The target is a DUF4219 domain-containing protein from Araneus ventricosus.

Target sequence: MDKLEYQAIEKLDASNYNSWCDDVRVILLEKDCWDIVQGTETSPAEGATAKEVRDYRLRKSRAYSIIYLNTEKTHQPLISDTEDARQAWEKLEQHFRPESRA

Starting minibinder sequence: QSILQIMIRILESLSRLKRALKKSIRALRRQLYGDDDYDDYDDYDYYDYDDYYNYNFGGNPILYSLYKILYILTKIMYLLYRLYRAYRASQ

Backbone model:
Amino acid sequence: MDKLEYQAIEKLDASNYNSWCDDVRVILLEKDCWDIVQGTETSPAEGATAKEVRDYRLRKSRAYSIIYLNTEKTHQPLISDTEDARQAWEKLEQHFRPESRA
Amino acid sequence: QSILQIMIRILESLSRLKRALKKSIRALRRQLYGDDDYDDYDDYDYYDYDDYYNYNFGGNPILYSLYKILYILTKIMYLLYRLYRAYRASQ
Repeated sequence: MDKLEYQAIEKLDASNYNSWCDDVRVILLEKDCWDIVQGTETSPAEGATAKEVRDYRLRKSRAYSIIYLNTEKTHQPLISDTEDARQAWEKLEQHFRPESRA
Repeated sequence: QSILQIMIRILESLSRLKRALKKSIRALRRQLYGDDDYDDYDDYDYYDYDDYYNYNFGGNPILYSLYKILYILTKIMYLLYRLYRAYRASQ
């Protein structure tokens, strides 16, 4: 069933945030999860089928797991309370992204 | 301008196309078969989707073609992901 879900990238550390974002974004795009992380895809509307709701919930959970497992252990506490991919991404950005134009 | 950034932009475009195609397939299936019967598009993420599709959808040529396009697009995105990883590792 699952043929290739494991892919080792450098885990998130203070020195690699920009390249880490690109690497994880590519994984999320291939797994059809990036729009959920960005917030451009949200919960299915009322009236959505059970399959549509299940698909969204699975992809949302997968997105969080990808972010979490690719974050170095010492930094995982930054996102462990949320278990939400969008919030996790935003918290890591707030912590690691320097002010623009540095 | 970097090759890595170009690969990411291509993947983003392909991802949006894939989602639009999935929506079109759902809409067509609802027109053809009603709201209560489709569960097969959830399996398009697996290797053997092409074999599954040929068995189950050979009667409607438009739906057949859309599923083939979805399969090919999924394979292209996977190969581009692999190319990105290989090029990234070579840097």

All structures and changes in binding are computational predictions, not measurements.

## Variant 1

The binder substitutions Q5->R, S15->H, D42->Y and R88->L are predicted to be severely damaging, so the starting design remains the reference. There, binder Q5 hydrogen-bonds to target D22, and binder R88 hydrogen-bonds to target S19 and forms a salt bridge with target D23. Binder S15 and D42 only graze the surface. Leucine cannot make the polar contacts of R88, which may contribute, but the variant cannot be placed reliably on the target.

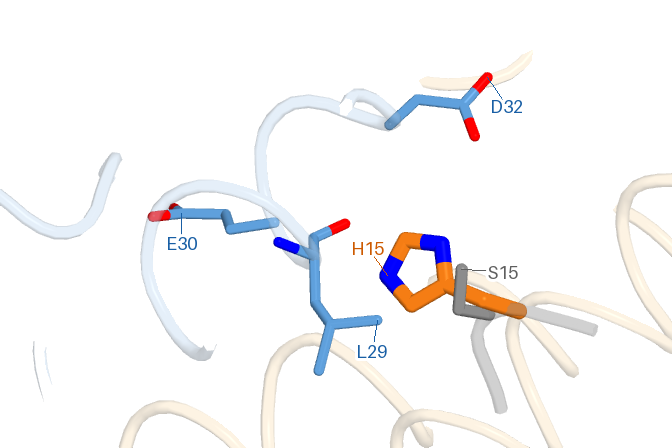
S15->H is shown near target L29, E30 and D32, with the old side chain gray, the new one orange and target residues blue. Only one of the repeated predictions is pictured each time, with dashes for its possible hydrogen bonds; a bond that most other predictions lack is treated as absent in the text.

## Variant 2

With R26->K, F57->N, L70->N and R88->K, predicted affinity is essentially unchanged, and the reference is retained. Binder K88, on helix 3, preserves the hydrogen bond to target S19 and the salt bridge to target D23, suggesting that either long, positive side chain suits this site. Binder position 26 loosens its contact with target E52, while positions 57 and 70 make no persistent contact.

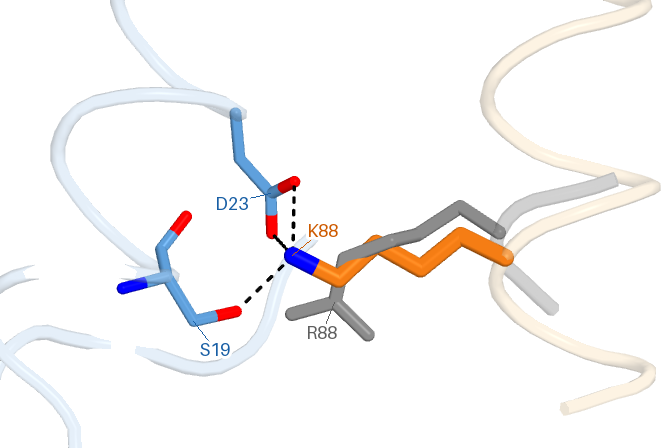
R88->K is shown with target S19 and D23.

## Variant 3

Y38->K and Y84->R make predicted affinity fall sharply and are discarded. Binder Y84, on helix 3, hydrogen-bonds to target D23 and rests against target V26. Arginine instead pairs with target D22, and the binder shifts: helix 1 gains backbone hydrogen bonds at target L29 and E30, but its Q5 and I8 lose their hold on target D22, and I8 also leaves target V26. Because binder Y38 is a peripheral loop residue, loss of the ring at 84 is the likelier cause.

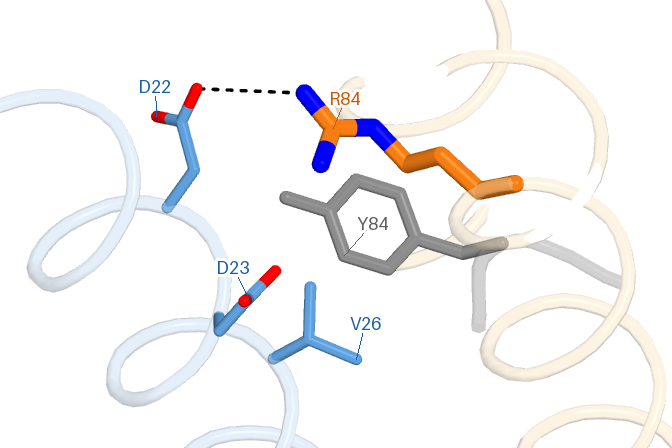
Y84->R is shown with target D22, D23 and V26.

## Variant 4

The pair K18->R and Y81->K is predicted to be advantageous, and this variant becomes the reference. On binder helix 1, K18 has no lasting contact, whereas R18 hydrogen-bonds to the backbone of target L29 and E30 and lies against target D32. On helix 3, Y81 covers target V26, I27 and E30. Lysine keeps much of that packing and adds salt bridges to target E5 and E30, despite the nearby positive charge of target K31. Either substitution, or both, could account for the gain.

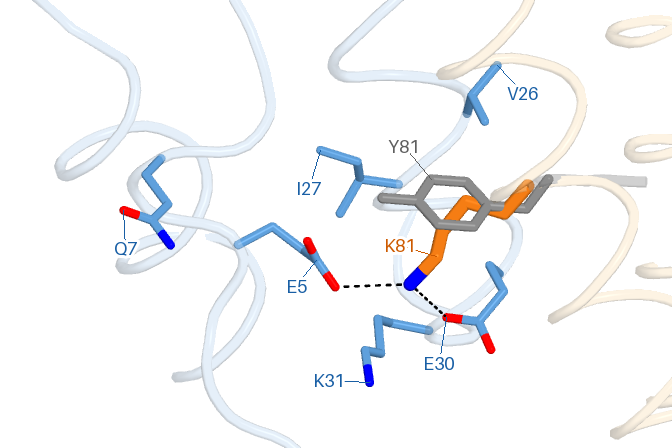
Y81->K is shown with target E5, Q7, V26, I27, E30 and K31.

## Variant 5

R18->K, R26->D, Y38->D and D51->N are predicted to be tolerated but are not adopted. Binder K18 trades the backbone hydrogen bonds of arginine for a salt bridge to target D32, which may compensate. Binder D26 replaces a salt bridge to target E52 with a like-charge pairing, suggesting that this bridge is dispensable. Neither D38 nor N51 of the binder engages the target.

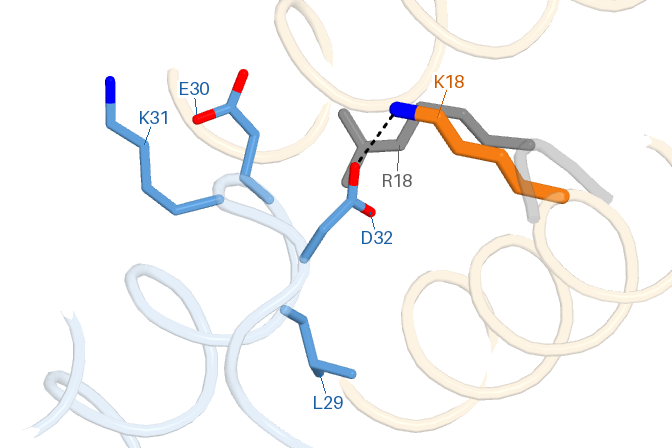
R18->K is shown with target L29, E30, K31 and D32.

## Variant 6

On introducing I8->E and K81->E, predicted affinity falls steeply, and the reference stands. Binder I8 normally sits against target D22, R25 and V26, while binder K81 pairs with target E5 and E30. No dependable binding geometry emerges for the variant. Plausibly, both glutamates are repelled by the acidic surface, and the one at position 8 also removes hydrophobic packing.

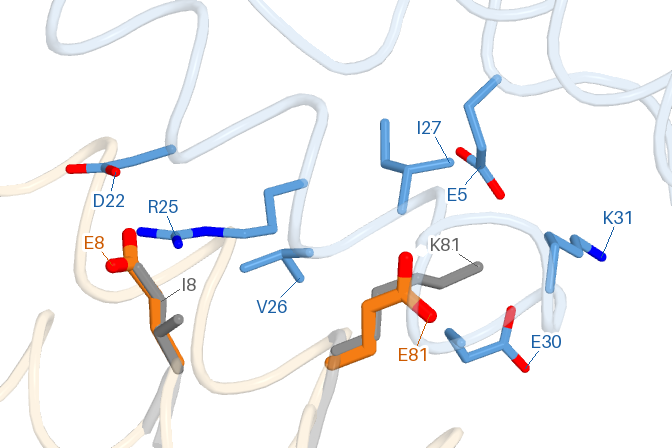
K81->E and I8->E are overlaid on the reference pose with target E5, D22, R25, V26 and E30.

## Variant 7

The combination of E12->R, Y38->H, Y84->Q and R85->P is predicted to be highly damaging and is dropped. Binder R12 still touches target L29 but loses the salt bridge to target R25. Binder Q84 retains contacts with target D23 and V26, though without an aromatic face. Proline at 85 removes a salt bridge to target E5 and may distort helix 3, while position 38 loses only a glancing contact. The individual contributions cannot be separated.

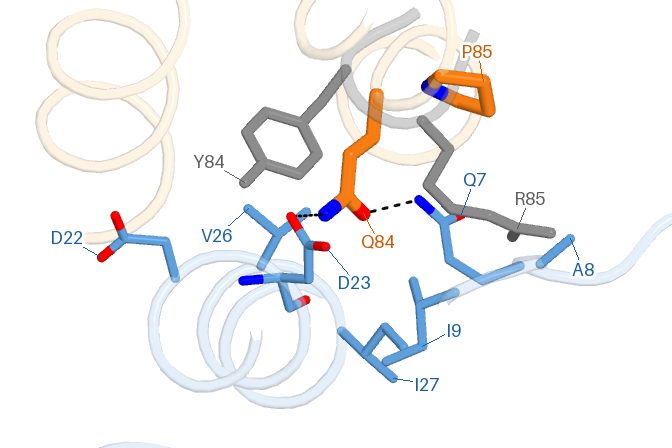
Y84->Q and R85->P are shown with target Q7, A8, D23 and V26.

## Variant 8

With R85->N and R88->Y, predicted affinity falls, so neither is kept. Binder N85 gives up the salt bridge to target E5. Binder Y88 leans on target I9 in place of the hydrogen bond and salt bridge to target S19 and D23. Helix 3 thus loses positive groups that complement acidic residues, and the new nonpolar contact appears not to compensate.

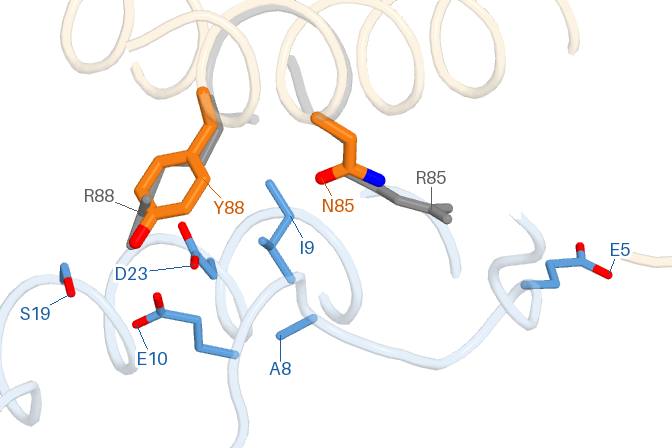
R88->Y and R85->N are shown with target E5, A8, I9, S19 and D23.

## Variant 9

The charge-conserving set K22->R, D42->E, R85->K and R88->K is predicted to be tolerated, leaving the reference in place. Binder R22 and K88 maintain the salt bridges to target D32 and D23, respectively. Binder K85 moves from target E5 and A8 to target I27 and the backbone of target Q7, hinting that its original salt bridge is not essential. Binder loop position 42 loses only marginal contacts.

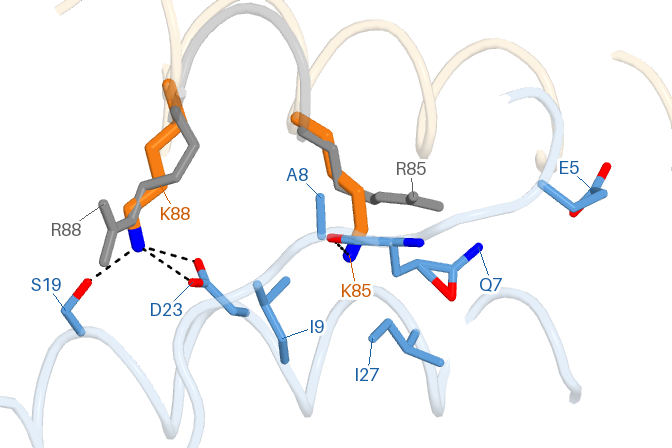
R85->K and R88->K are shown with target E5, Q7, S19, D23 and I27.

## Variant 10

R26->H and D43->Y leave predicted affinity about level and are not carried forward. Binder H26 stays against target E52, with a hydrogen bond replacing the salt bridge, and binder Y43 merely brushes target K51. As in variant 5, position 26 seems not to need a positive charge.

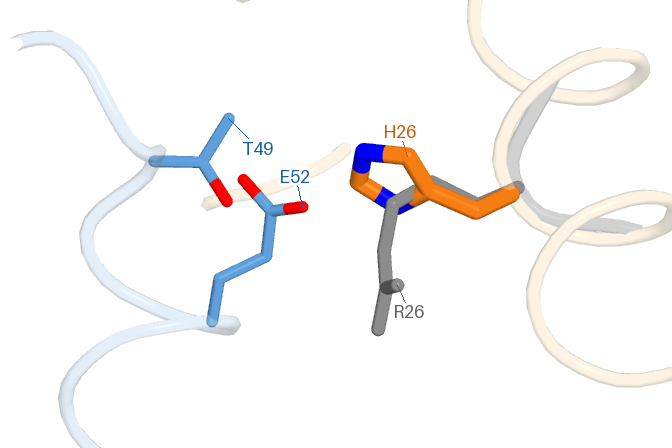
R26->H is shown with target T49 and E52.

## Variant 11

When R26->D, Y49->E, R82->I and R85->Q are combined, predicted affinity rises, and all four enter the reference. Binder D26 exchanges the salt bridge to target E52 for one to target K51, although it remains near the glutamate. Binder Q85 loses its contacts with target E5 and A8 and only skims target I27. Binder positions 49 and 82 make no persistent contact before or after.

The new salt bridge may help, but R26->D also occurs in variant 5, without that bridge or any net gain. The contacts do not fully explain the improvement.

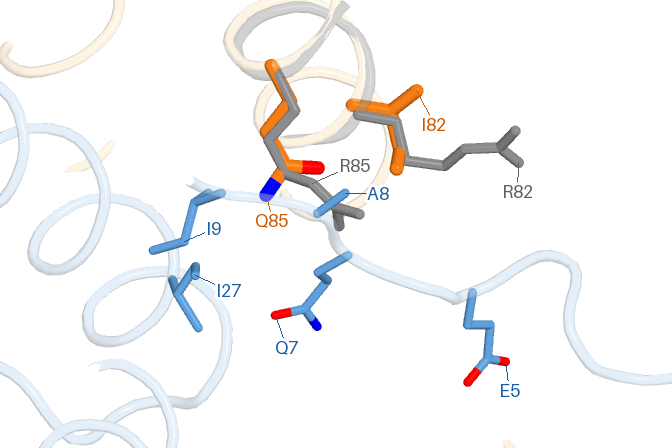
R85->Q and R82->I are shown with target E5, Q7, A8, I9 and I27.

## Variant 12

R9->A and D37->Y are predicted to be tolerated, and the reference is unchanged. Binder position 9, on helix 1, does not engage the target with either side chain, and the loop tyrosine only grazes target K51. Binder R18 gains a salt bridge to target D32 without evident net benefit.

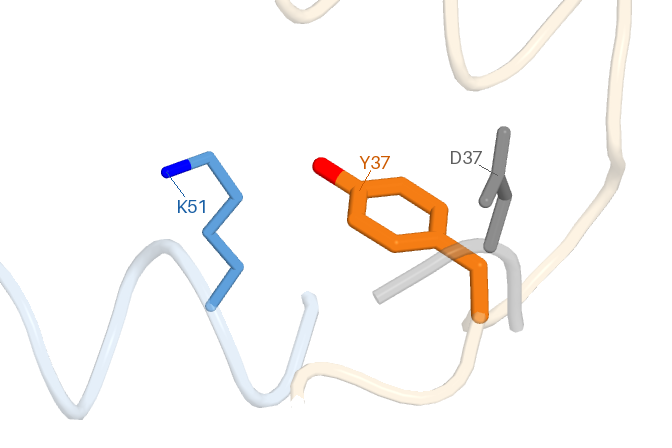
D37->Y is shown with target K51.

## Variant 13

After D45->Y and I69->K, predicted affinity holds steady, and neither is adopted. These binder positions, in a loop and helix 3, lack stable target contacts in both designs, which probably explains the indifference. The salt bridge between binder R18 and target D32 appears again.

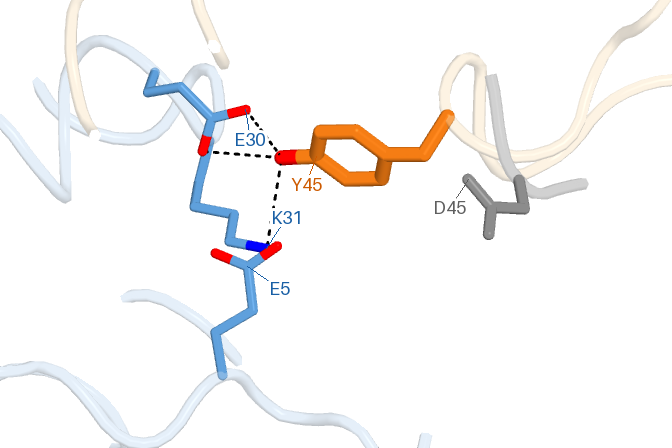
D45->Y is shown with target E5, E30 and K31.

## Variant 14

Together, L11->M, E12->L, R18->Y and Y84->E are predicted to be severely damaging and are rejected. In the reference, binder L11 lies against target V26 and L29, binder E12 pairs with target R25, and binder R18 bonds to the target backbone at L29 and E30. Replacing binder Y84 with glutamate would also remove a ring from target V26 and bring negative charge toward target D23. Any of these disturbances could matter, and the modelled complex is too uncertain to distinguish them.

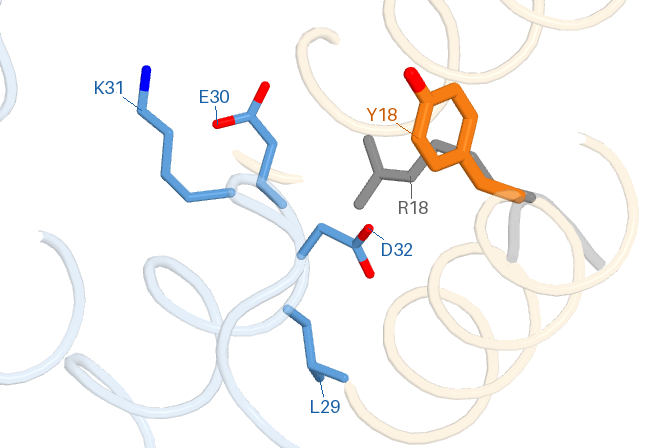
R18->Y is overlaid on the reference pose with target L29, E30, K31 and D32.

## Variant 15

With R18->W, R19->H, K22->V and K81->L, predicted affinity falls far below that of the reference, which is retained. Four positive binder residues are lost at once: R18 contacts target L29, E30 and D32; R19 pairs with target D32, D35 and E41; K22 with target D32; and K81 with target E30. Loss of charge complementarity is a likely explanation, although no reliable pose is available to support it.

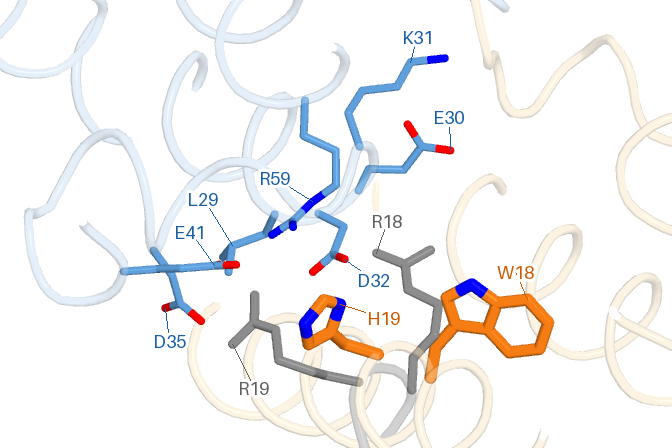
R19->H and R18->W are shown with target L29, E30, D32, D35 and E41.

## Variant 16

S13->P and D37->Y are predicted to be tolerated but do not enter the reference. Neither binder position makes a sustained contact. Proline often disrupts helices, yet helix 1 remains engaged here, with binder S15 gaining contacts to target L29 and binder R19 settling against target D32.

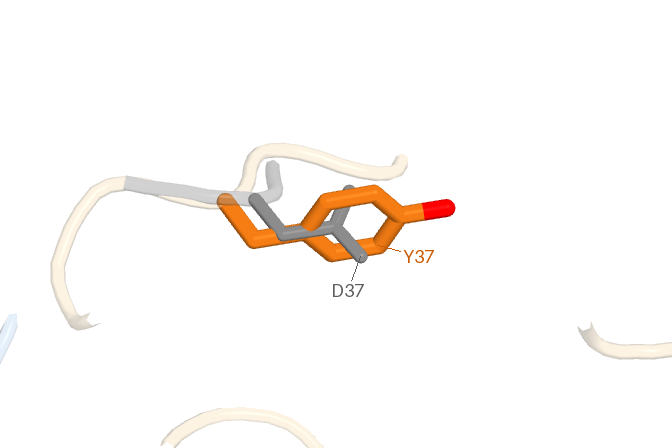
D37->Y is shown with no target residue near enough to be drawn.

## Variant 17

Q5->T, E12->D, R19->S and R88->K have little effect on predicted affinity, so the reference stands. Binder D12 and K88 preserve the salt bridges to target R25 and D23. However, binder T5 loses the hydrogen bond to target D22, and serine at binder position 19 loses the bridges to target D32, D35 and E41. Binder L11 and D26 also lose contacts with target L29 and K51, respectively. The contacts do not explain why this costs so little, but binder Q5 and R19 appear dispensable here.

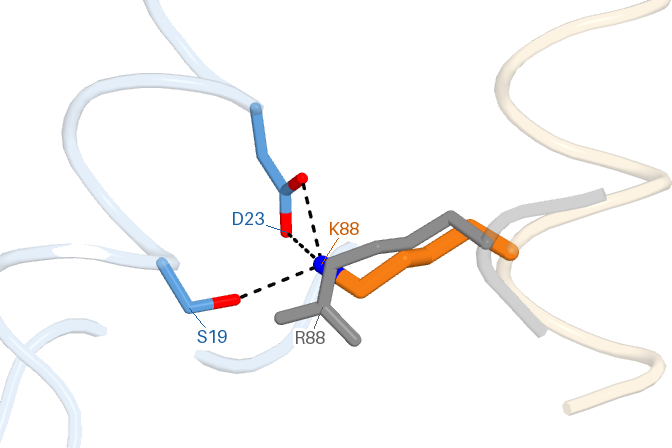
R88->K is shown with target S19 and D23.

## Variant 18

The set I8->L, D40->T, Y41->M and M77->L is predicted to be tolerated and is not carried forward. Binder L8 lies against target D22, R25 and V26, suggesting that a similar aliphatic residue can replace isoleucine. Binder position 41 releases target K51, which binder T40 just reaches, and position 77 eases away from target E30. Binder S15 takes over from L11 at target L29, and binder E12 loses its bridge to target R25 without clear net cost.

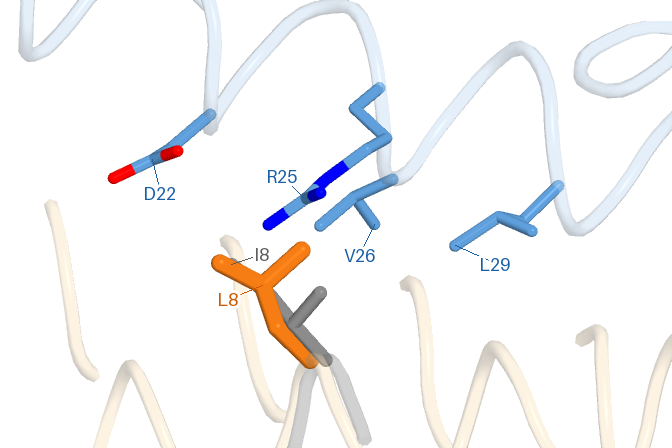
I8->L is shown with target D22, R25, V26 and L29.

## Variant 19

With L21->T and G59->E, predicted affinity is much the same, and the reference is kept. Neither binder position, in helix 1 and a loop, touches the target consistently before or after. Binder R18 again acquires a salt bridge to target D32 without an overall gain.

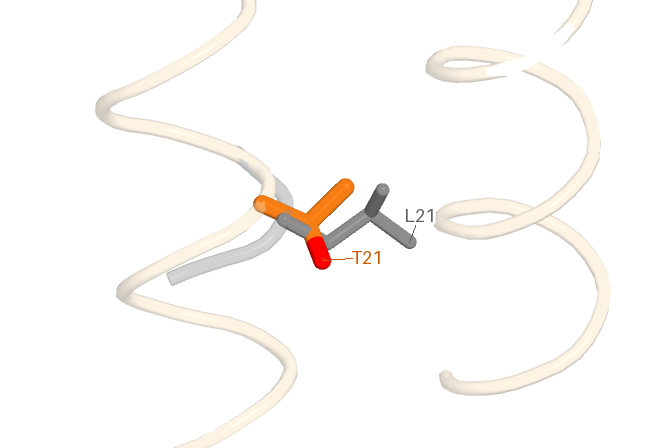
L21->T is shown with no target residue near enough to be drawn.

## Final design

The best design overall is variant 11, which has higher predicted affinity than the start and a confidently modelled interface. It carries K18->R and Y81->K from variant 4, together with R26->D, Y49->E, R82->I and R85->Q.

Final sequence: QSILQIMIRILESLSRLRRALKKSIDALRRQLYGDDDYDDYDDYDYYDEDDYYNYNFGGNPILYSLYKILYILTKIMYLLKILYQAYRASQ

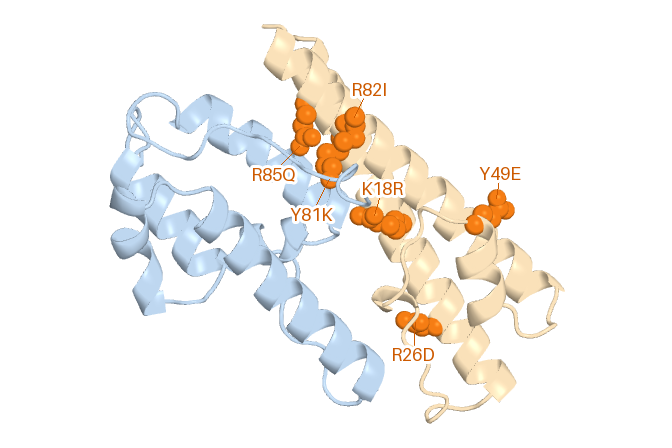
The final complex is shown with the target pale blue, the binder pale orange and side chains that differ from the start as orange spheres.

## What the predictions favor

The predictions favor a binder whose helices 1 and 3 cover target V26 and L29 with nonpolar groups and meet the surrounding acidic residues with positive ones. Because every variant combines substitutions, preferences at single positions are inferred.

The central packing appears to suit isoleucine or leucine at binder position 8, leucine at 11 and tyrosine at 84, which also hydrogen-bonds to target D23. Around it, the favored binder residues are arginine or lysine at 18 and 22 near target D32, lysine at 81 facing target E30, and arginine or lysine at 88 facing target S19 and D23. Glutamate or aspartate at 12 complements target R25. Binder positions 5, 19, 26 and 85 accept some changes, and loop substitutions offer no evident gain.

The predictions argue against acidic residues at binder positions 8 and 81, replacing the tyrosine at 84, uncharged residues at 88, and removing several positive interface residues together. Arginine or leucine at 12 and proline at 85 also warrant caution, as they occur only in variants whose predicted affinity falls sharply.